Side-chain replacements in a minibinder against the copper chaperone CopZ

The starting design was a 94-residue minibinder that laid two helices against CopZ, a copper chaperone from Bacillales. Every structure and every effect on binding described here came from a computer model's prediction and assessment of the interface, and none was measured.

Target sequence: MNETLKVQGMSCGHCVNAVESSVGGLQGVSSVKVDLEKGEVAVEYDTSKTSLDKIQETIEDQGYDVV

Starting binder sequence: SRRERIRLRFRLERHRAIRELRAAFPRHQAAIDGFLQVVNANPESVEIADVLRKEREVEDSVRARGEAHLLPELRRIFEEFRRKLERFLFLIRQ

A model of the two together, with the target as the first chain:
Amino acid sequence: MNETLKVQGMSCGHCVNAVESSVGGLQGVSSVKVDLEKGEVAVEYDTSKTSLDKIQETIEDQGYDVV
Amino acid sequence: SRRERIRLRFRLERHRAIRELRAAFPRHQAAIDGFLQVVNANPESVEIADVLRKEREVEDSVRARGEAHLLPELRRIFEEFRRKLERFLFLIRQ
């Protein structure tokens, strides 16, 4: 499953590492790519192992807002 | 359920605290990551001493970069968060 999330509050290269590490560490996530300029997080994941809600919560636990 | 509402409220309060920290202290993100790792891992069983240790690491980062004038604001954010965390721990353990 491929989804792109709109995320606010990501302002620097450090934010990329925080999001990619946390979301990429979820079981079932095979790809995570952050586009700082667009404020987007593109994810590829296995719906039998995780969900978009869990990915969204993971991003929000880093202090960013998913819209 | 009551427990799910308590957990959701704390998650929202935690999110607000971390967002405020990141916005107010942009030069201290690595130290903030250390703090959030402690408070995100297993909040229902977190030790207050561990939280305080991570708060001091953020304070040390702020001091090391010559921004000691910002410590009152940092402490205000941490004190408010700790009050929410202690309330959460009280409620979830009943």

The binder's first helix faced an acidic stretch of CopZ. Its Arg11 and Arg14 formed salt bridges with target Asp61, and its Arg19 formed one with target Asp65. Binder His15 lay against target Glu60, Gly63 and Tyr64, with hydrogen bonds to the Glu60 backbone and to Asp65. Binder Ile18 covered target Gly63, while binder Arg22 rested on target Tyr64 and hydrogen-bonded to the backbone of Gln62.

On the binder's second helix, Gln29 and Asp33 met target His14, Leu36 touched target Gln62, and Asn40 made a hydrogen bond to the backbone of target Asp61.

The first variant changed binder arginine 19 to tyrosine, and predicted affinity fell. Arg19 had paired with target Asp65, which a neutral phenol cannot do by charge. That is a plausible cause, although the modelled complex was too uncertain to show what the tyrosine did.

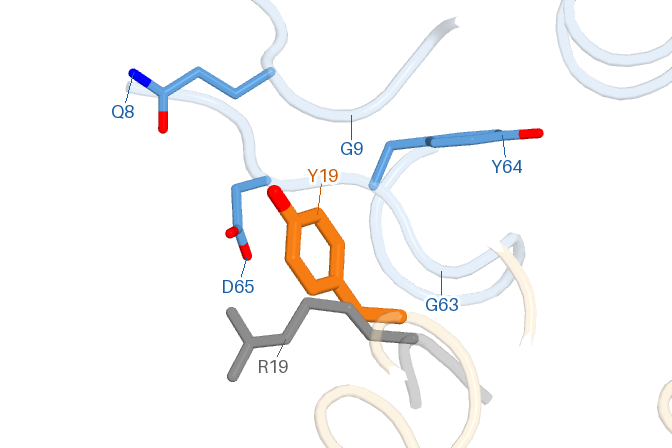
Arginine 19 to tyrosine near target Gly63, Tyr64 and Asp65, with the old side chain gray, the new one orange and target residues blue. In every panel, a dashed line is a polar contact in that particular model; the text goes by what most predictions agree on, which may be fewer bonds.

Changing binder asparagine 40 to histidine also lowered predicted affinity. The small amide had hydrogen-bonded to the backbone of target Asp61, and a bulkier ring may not suit that geometry. No dependable pose emerged to confirm this.

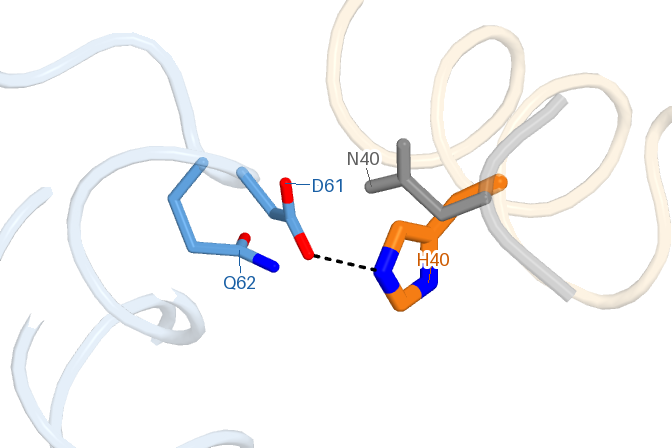
Asparagine 40 to histidine, with target Asp61 and Gln62.

A variant combined binder arginine 11 to histidine with glutamine 29 to asparagine, and predicted affinity dropped. Arg11 had bridged to target Asp61, and Gln29 had leaned on target His14. Histidine is mostly uncharged and asparagine has less reach than glutamine, so either contact could have suffered, but the variant could not be placed reliably.

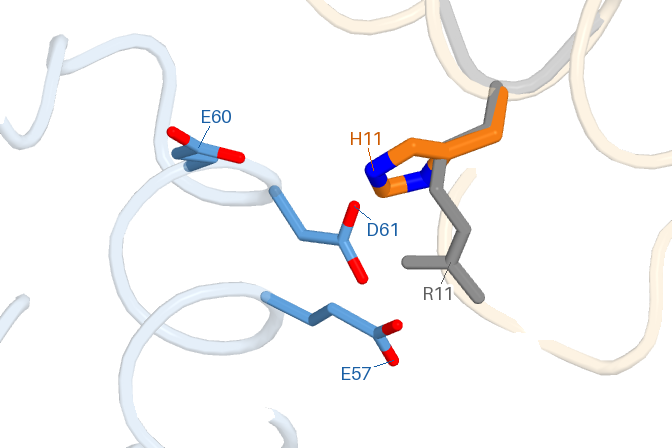
Arginine 11 to histidine, overlaid on the earlier pose, with target Glu57, Glu60 and Asp61.

With binder arginine 22 to leucine and aspartate 33 to phenylalanine made together, predicted affinity fell. The original residues had hydrogen-bonded to the target's Gln62 backbone and His14, respectively, and neither hydrophobic side chain could supply such a bond. The binding arrangement was uncertain, and the two effects could not be separated.

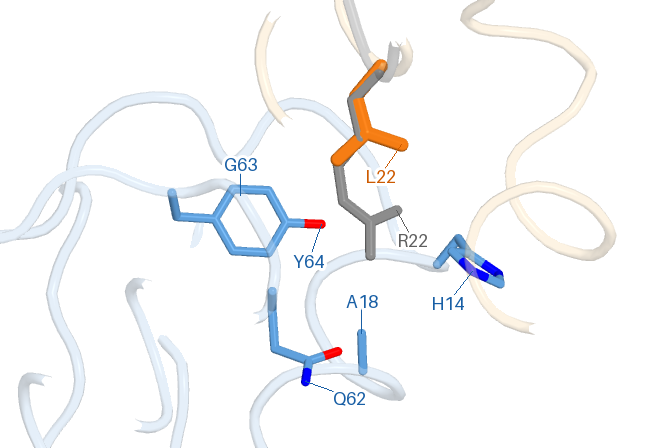
Arginine 22 to leucine, overlaid on the earlier pose, near target Gln62, Gly63 and Tyr64.

The replacement of binder leucine 36 to valine raised predicted affinity greatly. Both side chains sat against target Gln62, but elsewhere binder Arg11 gained a salt bridge with target Glu57, and binder Asp33 lost contact with target His14. The shorter valine may have let the helices settle more favorably against the acidic surface. This variant became the best design so far.

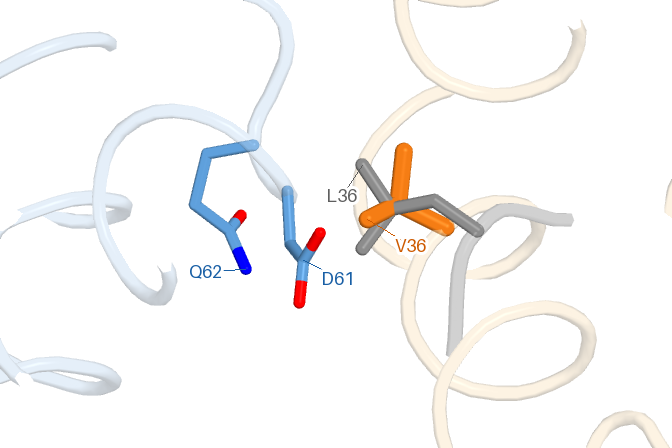
Leucine 36 to valine, with target Asp61 and Gln62.

On that background, binder alanine 23 to arginine gave a further rise in predicted affinity. Alanine had made no lasting contact with CopZ, whereas the long, positive arginine reached target Asp65 and formed a salt bridge, one helical turn along from binder Arg19. This apparently outweighed the loss of packing between binder His15 and target Tyr64. Arg23 was carried forward with Val36.

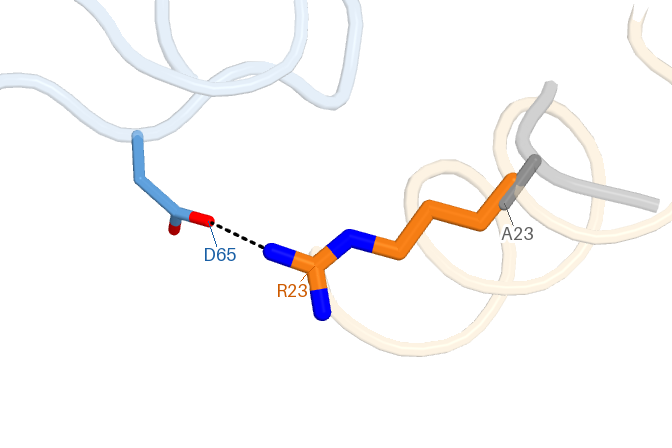
Alanine 23 to arginine, with target Asp65.

When binder arginine 19 was changed to histidine, predicted affinity fell. Histidine kept the contact with target Gly63 that arginine made in this background, but offered target Asp65 a hydrogen bond in place of a salt bridge. Binder Arg23 lost its own bridge to Asp65 as well, so weaker charge pairing was the likely cost.

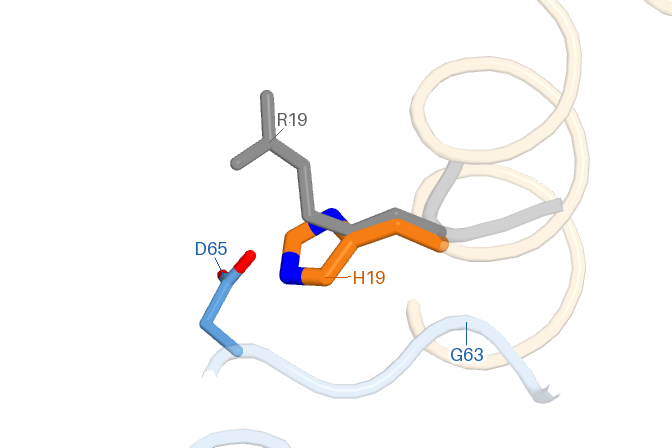
Arginine 19 to histidine, with target Gly63 and Asp65.

The next variant paired binder alanine 30 to arginine with aspartate 33 to glutamine, and predicted affinity rose. Ala30 had only grazed target His14, while Arg30 lay against it. Asp33, which was again hydrogen-bonded to His14 in the best design so far, gave way to a glutamine that touched target Ala18 and hydrogen-bonded to target Gln62. Binder His15 also regained its packing with target Tyr64.

Fuller contact along the second helix may have helped, as may a more positive charge opposite an acidic target, but neither replacement could be credited alone. Both joined Arg23 and Val36 in the best design so far.

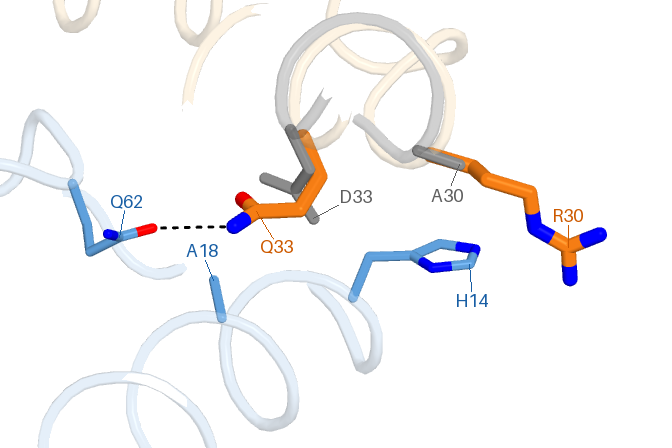
Alanine 30 to arginine and aspartate 33 to glutamine, with target His14, Ala18 and Gln62.

Binder arginine 14 to glutamate sent predicted affinity sharply down. Arg14 had formed a salt bridge with target Asp61, so the replacement would put one carboxylate opposite another. Repulsion was the probable cause, though the model found no convincing complex to inspect.

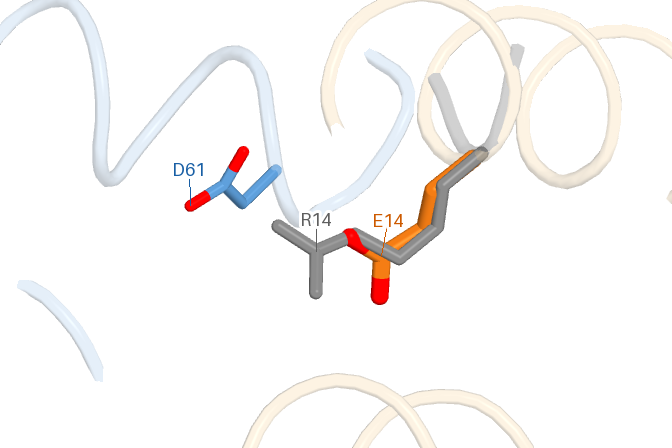
Arginine 14 to glutamate, overlaid on the earlier pose, with target Asp61.

After binder glutamine 33 was changed to tyrosine, predicted affinity declined. The ring still touched target Ala18, but the hydrogen bond from this position to target Gln62 was gone. Binder Arg22 picked up a hydrogen bond to Gln62, while binder His15 and Arg19 lost their packing against target Tyr64 and Gly63, respectively. The larger residue may have disturbed the seating of the first helix.

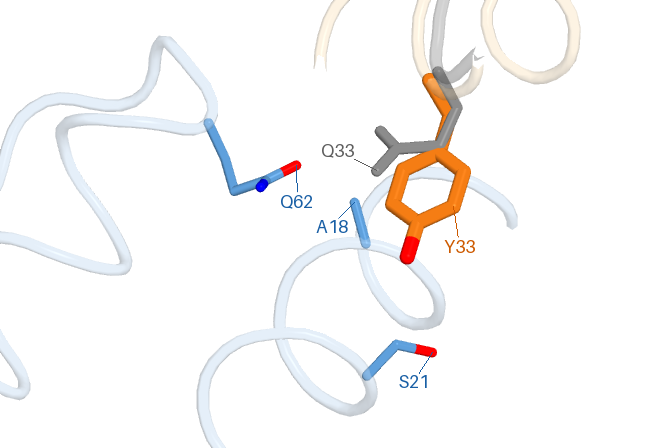
Glutamine 33 to tyrosine, with target Ala18, Ser21 and Gln62.

At the binder's amino terminus, serine 1 to glutamine lowered predicted affinity. Neither residue made steady contact with CopZ, so the contacts did not explain this result.

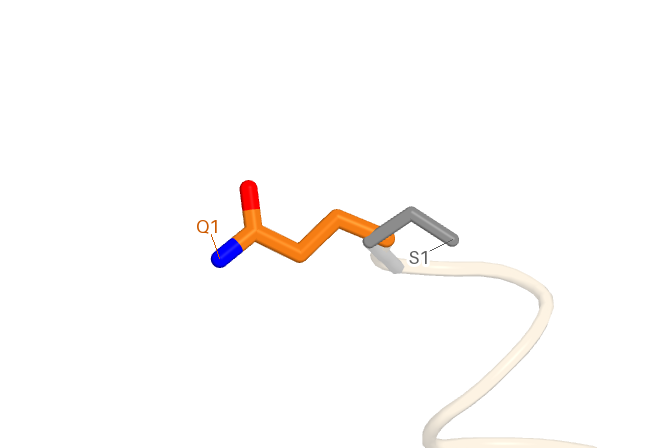
Serine 1 to glutamine, with no target residue near enough to be drawn.

Changing binder arginine 22 to phenylalanine brought a large fall in predicted affinity. In the best design so far, Arg22 rested on target Tyr64 and hydrogen-bonded both to it and to the backbone of target Gln62. Phenylalanine could in principle stack on a tyrosine but cannot make those bonds. The variant's pose was unresolved, yet the outcome suggested that packing alone was not enough here.

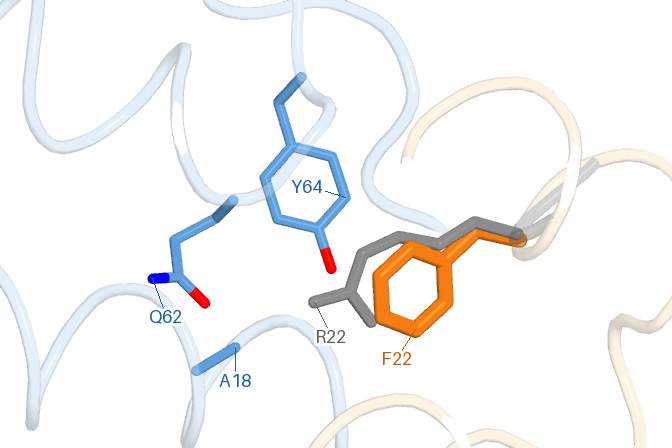
Arginine 22 to phenylalanine, overlaid on the earlier pose, with target Ala18, Gln62 and Tyr64.

For binder valine 36 to arginine, predicted affinity fell steeply. Valine had fitted against target Gln62, whereas the arginine variant had no trustworthy placement. There was probably too little room for a long, charged side chain, even with acidic target residues nearby.

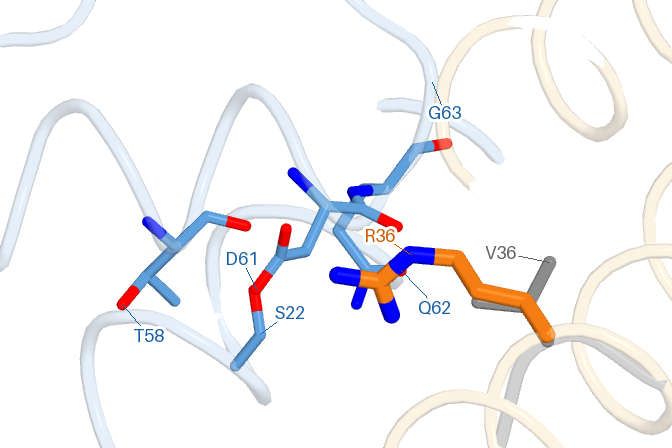
Valine 36 to arginine, overlaid on the earlier pose, near target Thr58, Asp61 and Gln62.

Binder arginine 19 to proline and arginine 22 to glutamate were made together, and predicted affinity fell far below that of the best design so far. Between them, the arginines had engaged the target from Gln62 through Asp65. Proline tends to break a helix, and glutamate would bring negative charge toward an acidic surface. Either could have been responsible, and the new contacts could not be read with confidence.

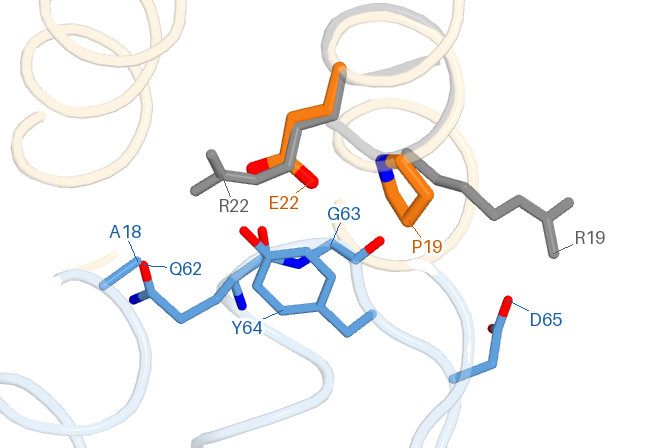
Arginine 19 to proline and arginine 22 to glutamate, overlaid on the earlier pose, near target Gln62, Gly63, Tyr64 and Asp65.

Returning binder valine 36 to leucine reduced predicted affinity. Leucine still met target Gln62, but binder Gln33 no longer touched target Ala18, as though the longer side chain held the second helix slightly away. Together with the arginine variant, this pointed to a preference for a compact residue at position 36.

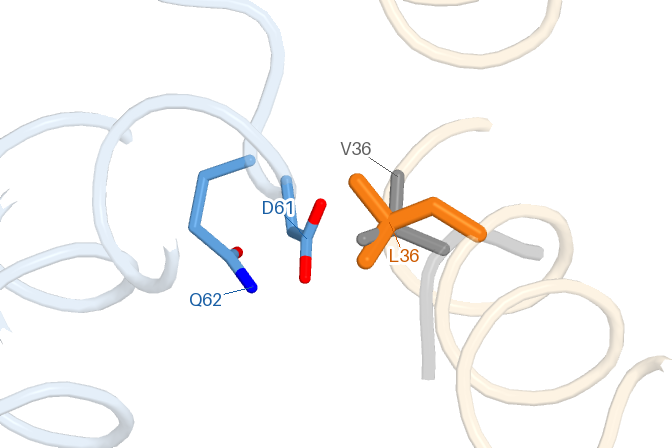
Valine 36 to leucine, with target Asp61 and Gln62.

With binder arginine 19 changed to asparagine, predicted affinity went down. Asparagine stayed against target Gly63 and hydrogen-bonded to its backbone and to target Asp65. The salt bridge from position 19 was lost, however, along with the packing of binder His15 on target Tyr64. As with histidine, neutral hydrogen bonds seemed a poor exchange for a charge pair.

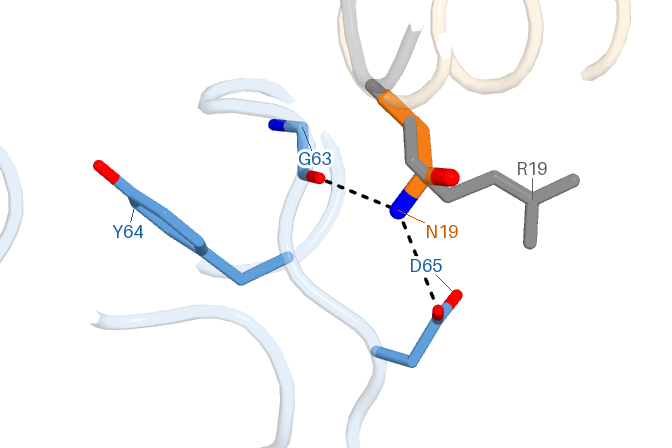
Arginine 19 to asparagine, with target Gly63, Tyr64 and Asp65.

The best design overall carried alanine 23 to arginine, alanine 30 to arginine, aspartate 33 to glutamine and leucine 36 to valine. Its predicted affinity was far above that of the starting design, and its interface was modelled with confidence.

Final binder sequence: SRRERIRLRFRLERHRAIRELRRAFPRHQRAIQGFVQVVNANPESVEIADVLRKEREVEDSVRARGEAHLLPELRRIFEEFRRKLERFLFLIRQ

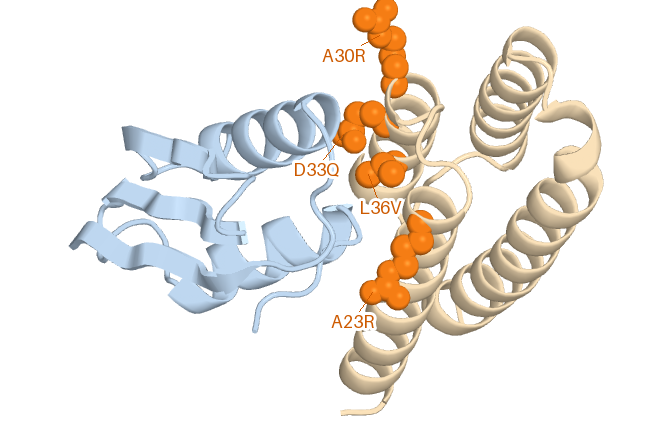
The whole final complex, with CopZ pale blue, the binder pale orange and the side chains that differ from the start as orange spheres.

Against CopZ, the predictions favored an arginine-rich first helix laid along the acidic stretch. Binder Arg11 paired with target Glu57 and Asp61 despite lying near target Lys54, binder Arg14 paired with Asp61, and binder Arg19 and Arg23 shared target Asp65. Binder His15, Ile18 and Arg22 covered the target loop at Gly63 and Tyr64, with the histidine and arginine adding hydrogen bonds.

On the binder's second helix, the predictions favored a compact valine at 36 against target Gln62 and a small amide at 40 for the backbone of target Asp61. Binder Gln29 lay against target Cys12 and His14. Binder Arg30 and Gln33 were favored as a pair, the first meeting target His14 and the second target Ala18 and Gln62.

The changes to avoid, by these predictions, were above all a negative charge at binder position 14, a nonpolar ring at 22 and a long charged residue at 36. Neutral residues at 19, tyrosine at 33, leucine at 36 and histidine at 40 were also disfavored. Positive charge appeared to help where it could reach a target carboxylate without crowding the interface.